Scientist: The target is peroxiredoxin OsmC from Bacteroidota, possibly a single domain of it.

Target sequence: MAIKRNATAYWNGSGKEGKGTVTTQSTVLNQSQYSYNTRFEDGVGTNPEELIAAAHASCFSMKLSFVLGAAGFTPDAIETKCEITLDNGAITNSHLILNAKVAGITKEKFEECANEAKANCPISKLLNTNITLSATLA

Starting nanobody sequence: QVQLVESGGALVQPGGSLRLSCAASGFIGLDDILRWYRQAPGKEREWVAGMIVFDSLTSYEDSVKGRFTISRDDARNTVYLQMNSLKPEDTAVYYCNVLAERDYWGQGTQVTVSS

A model of the two together, with the target as the first chain:
């Protein structure tokens, strides 16, 4: 069964001087501001790149929890930061920075599970860019 | 609310094959994880194989990788472990496990590999 999620964006004005809002289905984002300034400069608001970073970090974390479970482990904690690089009009990298606490796992098995999650999470499969991973076991 | 019954354990010669079945009664959800464990005499129970129900992603303990395959049949609500190229070291009681809101375990089935 396919799962559908939606979001709506509104934009007024020119690309550089205009303003936009984005609303997610759940309204966790609700008319949230974005603009040229919030994307390419120091403006306060959201931007497409941080939304992709949030999507990738959350997707990877959940997938890793399932991968670890399938390997017989229960994670105590998973923390993932994602850094999206936008360069000359393209996203050139999505870098995942993982810190996890998993009782009983070896470093070797942990790295195997983390790389499996990187390869198989749906957002990783969506992104046509370089995806890299730094994994630390506490 | 899941009950699991394993079957298919037998005495086989080294190099032989065997398929274990785990009949599940009750609902297995898309967010569940299917696993096989084994316990040799005098040893702790160890993980053998796992599958994420949602996308059928599988994983295996190193010593069985390439020889064992976990699978499921949704219509029969049954989990399988296909074991090929069996070795004496594979001798153990094999347990089916479903991780849902908690762990559900079967009673186990004995696999013996000897000449």
């Amino acid at each position: 069964m396919a799962i559908k999620r939606n979001a709506t964006a509104y934009w007024n004005g020119s690309g550089k001087e205009g303003k936009g809002t984005v609303t997610t289905q759940s309204t966790v984002l609700n008319q949230s501001q974005y603009s040229y300034n919030t994307r390419f400069e120091d403006g306060v608001g959201t931007n497409p790149e941080e939304l992709i970073a949030a999507a990738h970090a959350s997707c990877f974390s959940m997938k890793l929890s399932f991968v670890l479970g399938a390997a017989g482990f229960t994670p105590d904690a998973i923390e993932t930061k994602c850094e999206i690089t936008l360069d000359n009009g393209a996203i050139t990298n999505s870098h995942l920075i993982l810190n996890a606490k998993v009782a009983g796992i070896t470093k070797e098995k942990f790295e195997e599970c983390a790389n499996e999650a990187k390869a198989n999470c749906p957002i990783s499969k969506l992104l046509n860019t370089n995806i890299t991973l730094s994994a630390t076991l506490a | 609310q899941v009950q699991l019954v394993e079957s298919g354990g037998a005495l086989v010669q080294p190099g032989g094959s065997l398929r274990l079945s785990c009949a599940a009664s009750g609902f297995i959800g898309l967010d569940d994880i299917l696993r096989w464990y084994r316990q040799a005499p005098g040893k702790e129970r160890e993980w053998v194989a796992g599958m994420i129900v949602f996308d059928s992603l599988t994983s295996y303990e190193d010593s069985v990788k390439g020889r064992f395959t976990i699978s499921r049949d949704d219509a029969r609500n049954t989990v399988y472990l296909q074991m090929n190229s069996l070795k004496p070291e594979d001798t153990a009681v094999y347990y089916c496990n479903v991780l849902a809101e908690r762990d559900y375990w079967g009673q186990g089935t004995q696999v013996t590999v000897s000449s």

Colleague: All structures and binding outcomes here are computed predictions, unconfirmed by measurement.

Scientist: What does L57F, in the binder's CDR2, do?

Colleague: It is predicted to bind more weakly than the starting design. L57 rests against target E116 and N120. The phenylalanine keeps E116 and reaches V67 and A70, but gives up N120, and binder R35 stops packing against A70. The ring may crowd its neighbors more than its new contacts are worth. L57 stays.

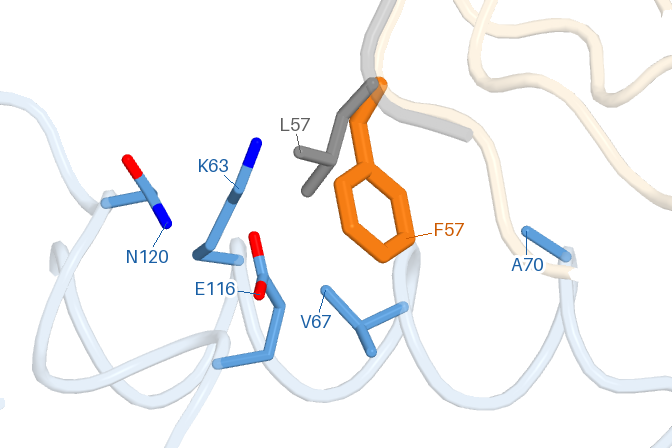
L57F, with the old side chain in gray, the new one in orange, and target K63, V67, A70, E116 and N120 in blue. Only one of the repeated predictions is pictured each time, with dashes for its possible hydrogen bonds; the discussion ignores those that don't recur across predictions.

Scientist: How about R35G, in CDR1?

Colleague: Predicted binding is far weaker. Binder R35 donates a hydrogen bond to the backbone of target G69 and lies against A70. Glycine has no side chain to do either, and the mutant cannot be placed reliably on the target. That suggests the arginine helps anchor the binder near the end of this helix.

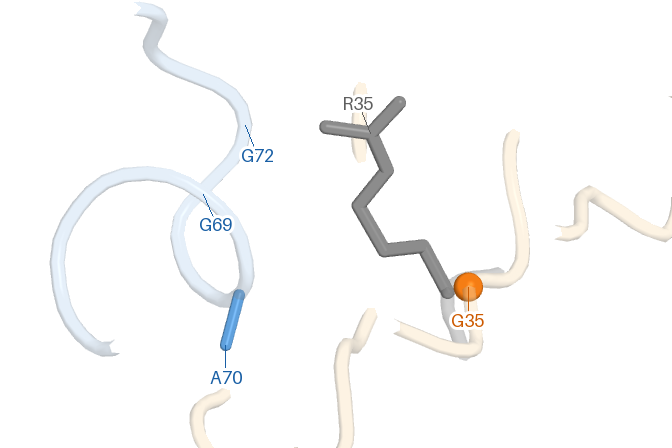
R35G, shown with target G69, A70 and G72.

Scientist: What happens with S59R, in CDR2?

Colleague: It outperforms the starting design in silico. Serine only grazes target A70 and A71, whereas arginine packs against A71 and C113 and forms salt bridges with E112 and E116, despite lying near the positive K109. Nearby charges also change partners: binder D62 leaves target E112 to pair with K109, while binder K65 loses its bridge to E112 and sits near K109. The longer side chain probably helps by spanning a gap that serine leaves open. S59R is carried forward in the best design so far.

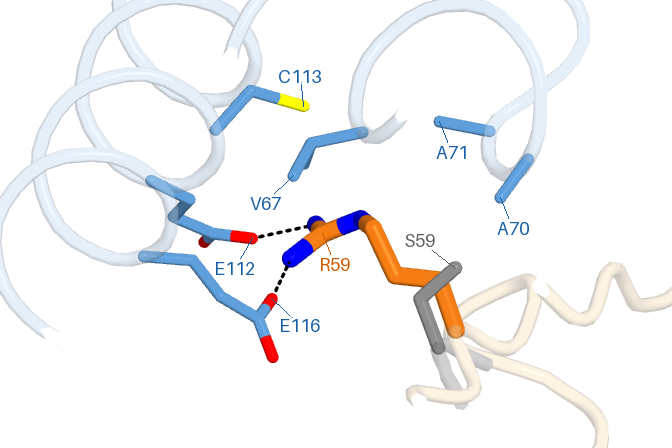
S59R, shown with target V67, A70, A71, E112, C113 and E116.

Scientist: On that background, what does I52V do in CDR2?

Colleague: The change is computed to be unfavorable. Binder I52 touches both F66 and V67 on the target helix, while valine, one carbon smaller, reaches only F66. Binder L57 picks up V67, but that apparently does not make up for the looser fit on this hydrophobic patch.

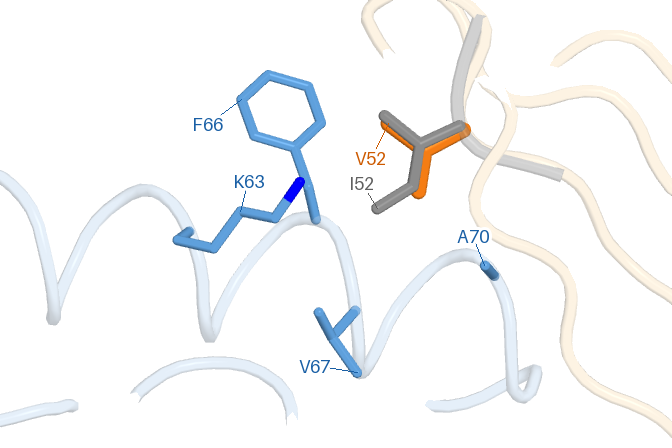
I52V, shown with target K63, F66, V67 and A70.

Scientist: And I33Q, in CDR1?

Colleague: That mutant scores far below the best design so far. Binder I33 covers target F66, G69 and A70, a nonpolar surface made of a ring and two very small residues. With glutamine, no dependable complex emerges. A likely reason is that its amide would have to shed water with few hydrogen-bond partners in return.

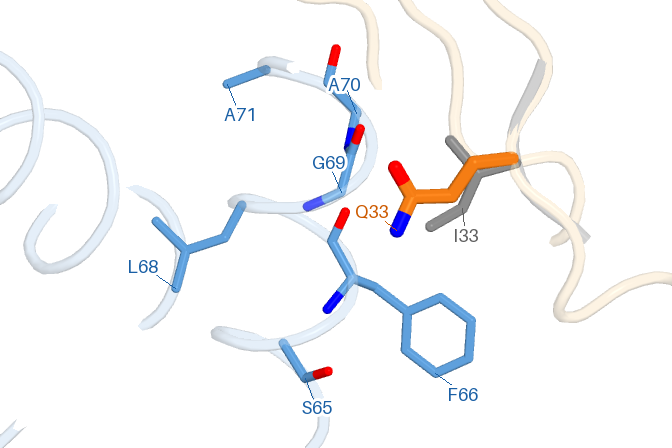
I33Q laid onto the earlier design's pose, near target residues including F66, G69 and A70.

Scientist: What comes of D55G, in CDR2?

Colleague: It is predicted to bind much more weakly. Binder D55 forms a salt bridge with target K63. Glycine removes the charge, and the binder's position becomes uncertain. Losing the ion pair is the simplest explanation, though glycine could also make the loop floppier.

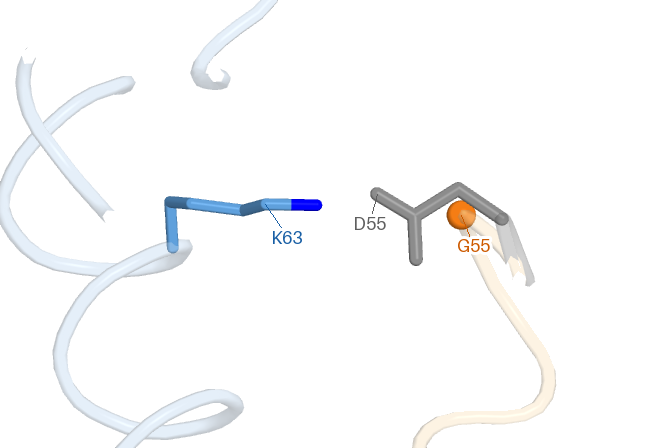
D55G, shown with target K63.

Scientist: And a large side chain there, D55Y?

Colleague: This is computed to be strongly unfavorable, and it yields no trustworthy binding arrangement. Tyrosine can lie along a lysine or hydrogen-bond to it, but it lacks the negative charge that aspartate offers target K63. Bulk does not seem to substitute for that pairing.

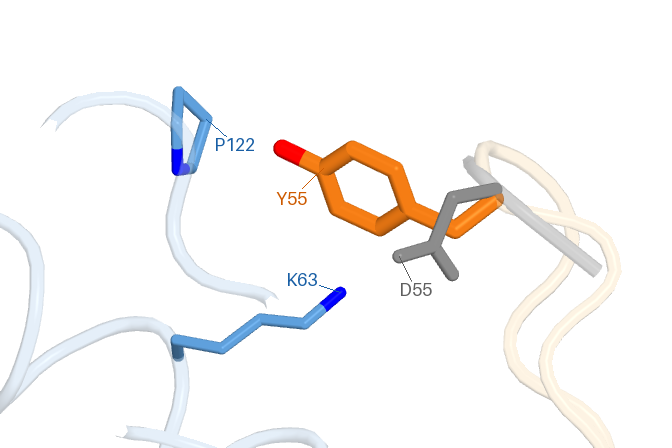
D55Y laid onto the earlier design's pose, with target K63 and P122.

Scientist: How does I52L fare?

Colleague: It underperforms the best design so far in silico. Leucine keeps target F66 but trades V67 for A70, while binder L57 gains V67 and binder R59 gains A70. Leucine and isoleucine are the same size and differ in where they branch, so shape seems to matter here. As with valine, the weaker prediction goes with position 52 losing V67.

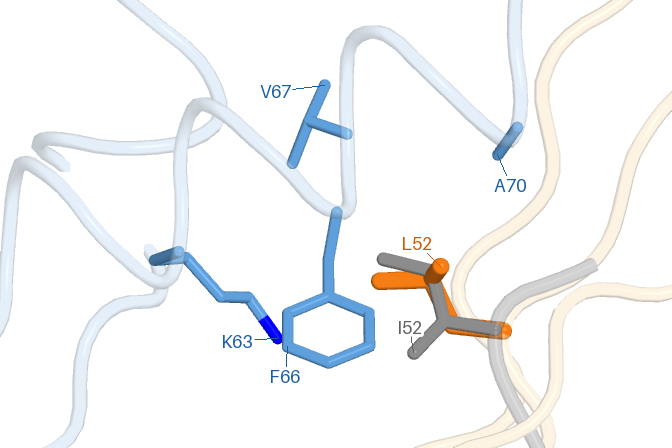
I52L, shown with target K63, F66, V67 and A70.

Scientist: What about R59G?

Colleague: Predicted binding is weaker. The arginine's packing against target A71 and C113 disappears, along with its salt bridges to E112 and E116, and glycine makes no lasting contact in their place. Binder D62 also loses its bridge to target K109. Binder R35 regains A70, seemingly too little to compensate, so R59 remains.

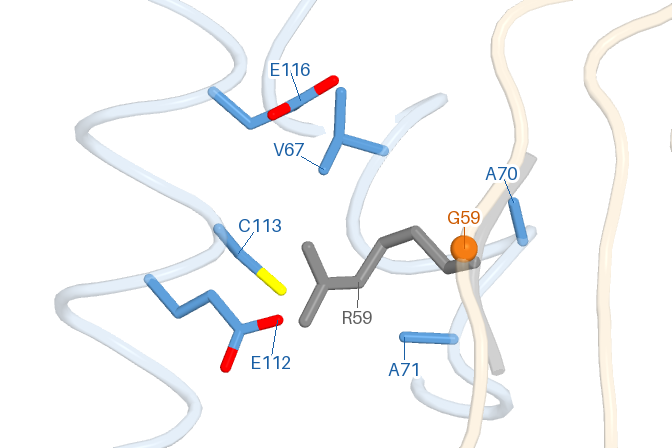
R59G, shown with target V67, A70, A71, E112, C113 and E116.

Scientist: Back in CDR1, what does I33L do?

Colleague: It scores below the best design so far. Leucine meets the same target residues as isoleucine, F66, G69 and A70, so the contacts do not explain the drop. Isoleucine's branch close to the backbone may fit more snugly, but that is conjecture.

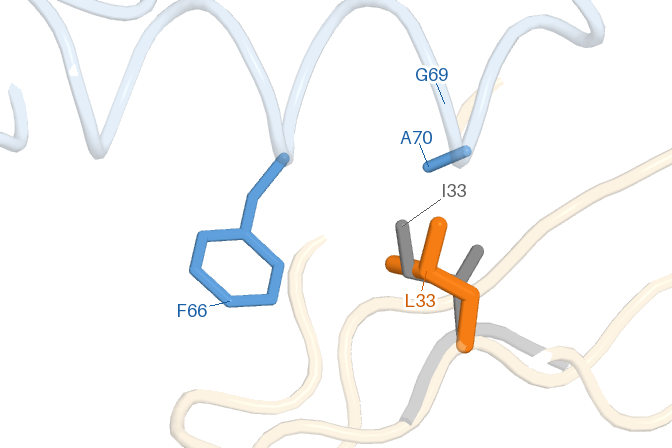
I33L, shown with target F66, G69 and A70.

Scientist: And I52M, in CDR2?

Colleague: The mutant is predicted to bind far more weakly. Where isoleucine sits against target F66 and V67, methionine leaves the complex too uncertain to read contacts from. It is hydrophobic too, but longer, unbranched and more flexible. Taken with valine and leucine, it suggests that this site depends on isoleucine's particular shape.

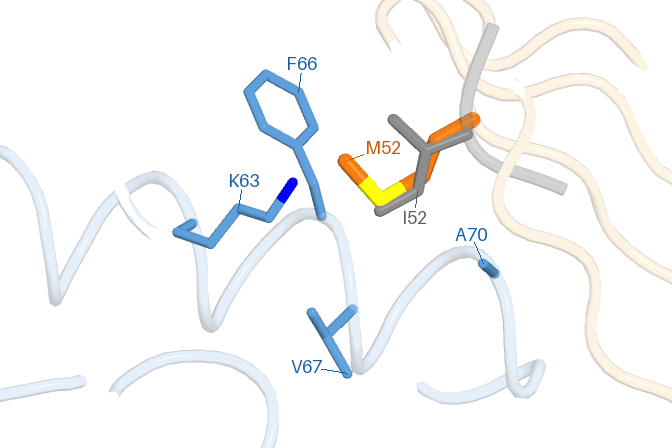
I52M, shown with target K63, F66, V67 and A70.

Scientist: What is the outcome for R59P?

Colleague: It is computed to be highly unfavorable, with no convincing placement of the binder. Proline cannot reproduce arginine's salt bridges to target E112 and E116, and it may fall short of A71 and C113. It also restricts the backbone and removes an amide hydrogen, so a distorted strand could explain why it fares worse than glycine.

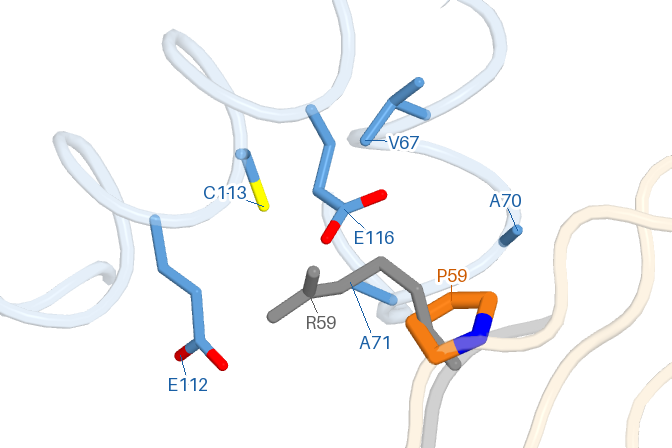
R59P, shown with target V67, A70, A71, E112, C113 and E116.

Scientist: What about its CDR2 neighbor, with T58S?

Colleague: Predicted binding is essentially unchanged. Threonine and serine both just brush target E116, so the methyl group that distinguishes them probably does little at the interface. The best design so far keeps T58.

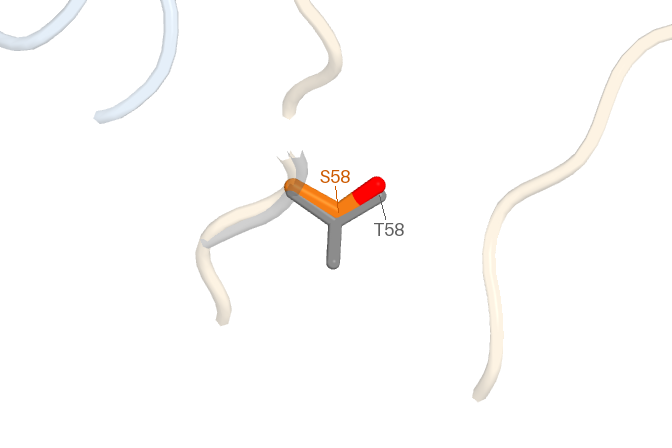
T58S, with no target residue close enough to be drawn.

Scientist: How does I33N turn out?

Colleague: It underperforms by a wide margin in silico. Isoleucine's packing against target F66, G69 and A70 gives way to an unresolved binding mode. Asparagine is polar, like glutamine, and both cost more than leucine does. Position 33 therefore appears to need a nonpolar side chain first, with shape as a finer requirement.

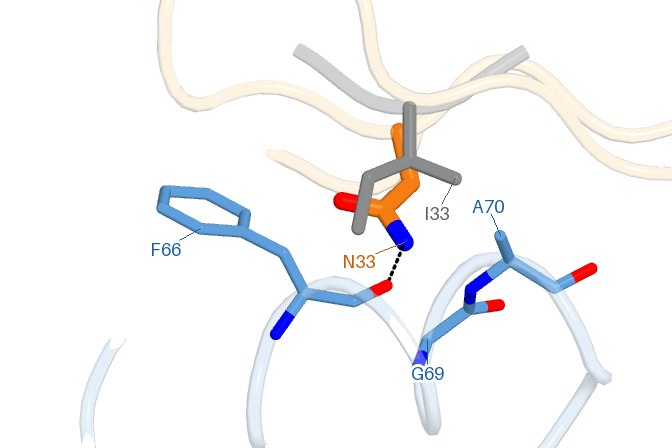
I33N, shown with target F66, G69 and A70.

Scientist: What does G50F do, in CDR2?

Colleague: Predicted binding is much weaker. Binder G50 makes only glancing contact with target A70, and with phenylalanine the binder finds no well-defined position. A light contact need not mean spare room: the absence of a side chain may be what lets the target helix come so close.

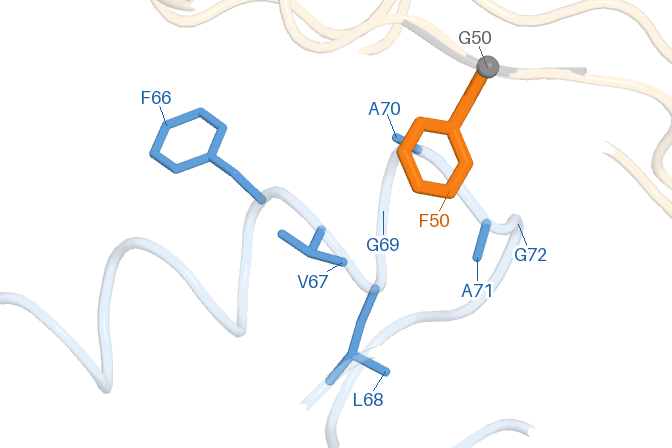
G50F laid onto the earlier design's pose, with target F66 through G72.

Scientist: And G50L?

Colleague: It also scores far below the best design so far. Glycine's faint touch on target A70 is again replaced by a complex that cannot be modelled with confidence. An aliphatic side chain fares poorly just as the aromatic one does, which points to bulk as the problem. G50 stays.

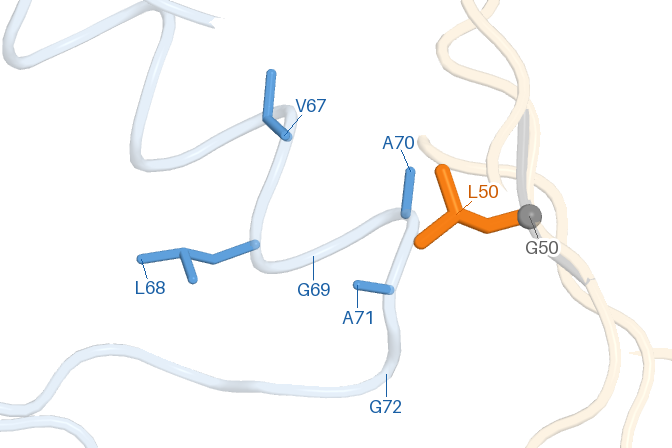
G50L laid onto the earlier design's pose, with target V67 through G72.

Scientist: What happens with R59I?

Colleague: It is predicted to bind more tightly, and it becomes the best design so far. Isoleucine gives up the salt bridges to target E112 and E116, but keeps A71 and C113 and also packs against A70 and E112. It removes a positive charge from beside target K109, which now hydrogen-bonds to the backbone of binder Y60. Binder R35 regains A70, although binder L57 loses E116 and binder D62 comes close to the like-charged E112.

So the arginine's salt bridges appear dispensable. What arginine and isoleucine share, and serine and glycine lack, is packing against target A71 and C113. Isoleucine plausibly supplies it without the cost of partly burying a charge.

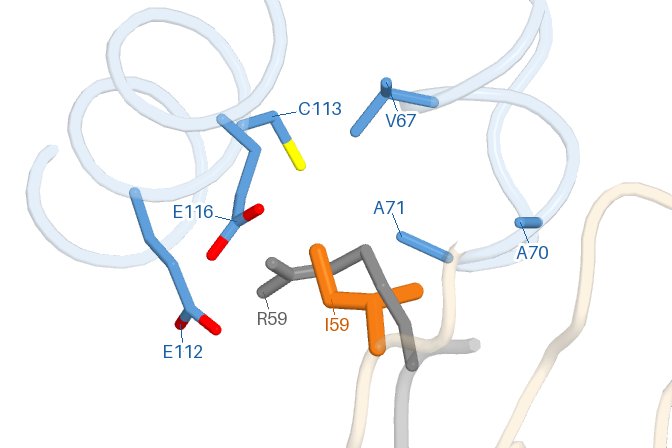
R59I, shown with target V67, A70, A71, E112, C113 and E116.

Scientist: With I59 in place, what does D55N do?

Colleague: The change is computed to be strongly unfavorable. Aspartate's salt bridge with target K63 dwindles to a marginal contact. Asparagine has nearly the same size and shape but is neutral, so this result, alongside glycine and tyrosine, argues that the negative charge is what counts. D55 is retained.

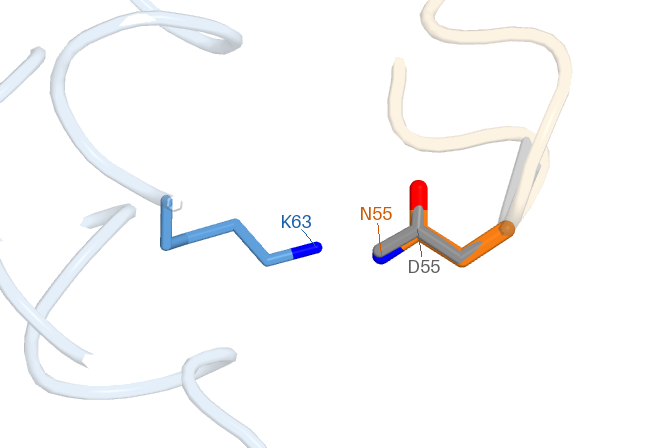
D55N, shown with target K63.

Scientist: Which design comes out best overall?

Colleague: The one that differs from the start only by S59I, reached by way of arginine. Its predicted binding is far stronger than the starting design's, and its interface is modelled with moderate confidence.

Final sequence: QVQLVESGGALVQPGGSLRLSCAASGFIGLDDILRWYRQAPGKEREWVAGMIVFDSLTIYEDSVKGRFTISRDDARNTVYLQMNSLKPEDTAVYYCNVLAERDYWGQGTQVTVSS

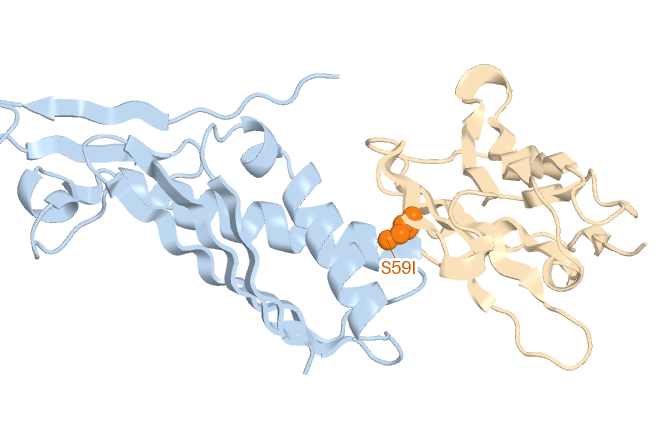
The whole final complex, with the target in pale blue, the binder in pale orange and the side chain changed by S59I as orange spheres.

Scientist: So what does this target want from a binder?

Colleague: The predictions favor close, nonpolar packing along the target helix that carries F66, V67, G69, A70 and A71. Isoleucine is the preferred residue among those tried at three binder positions: 33 over target F66, G69 and A70, 52 against F66 and V67, and 59 spanning from A70 and A71 to E112 and C113 on the neighboring helix. Leucine is favored over phenylalanine at binder position 57, beside target V67 and N120.

Around that core, they favor a negative charge at binder position 55 for target K63, and an arginine at 35 to hydrogen-bond with the backbone of target G69. In the modelled complex, the binder's framework adds a hydrogen bond from W47 to the backbone of target A70, and its Y60, D62 and K65 engage target K109 and E112, though no mutant tests these positions.

The changes most disfavored in the predictions are polar amides at 33, glycine at 35, bulk at 50, methionine at 52, loss of charge at 55 and proline at 59. Even leucine at 33, or leucine or valine at 52, is computed to weaken binding, so the predictions favor matching this surface in shape as well as in hydrophobicity.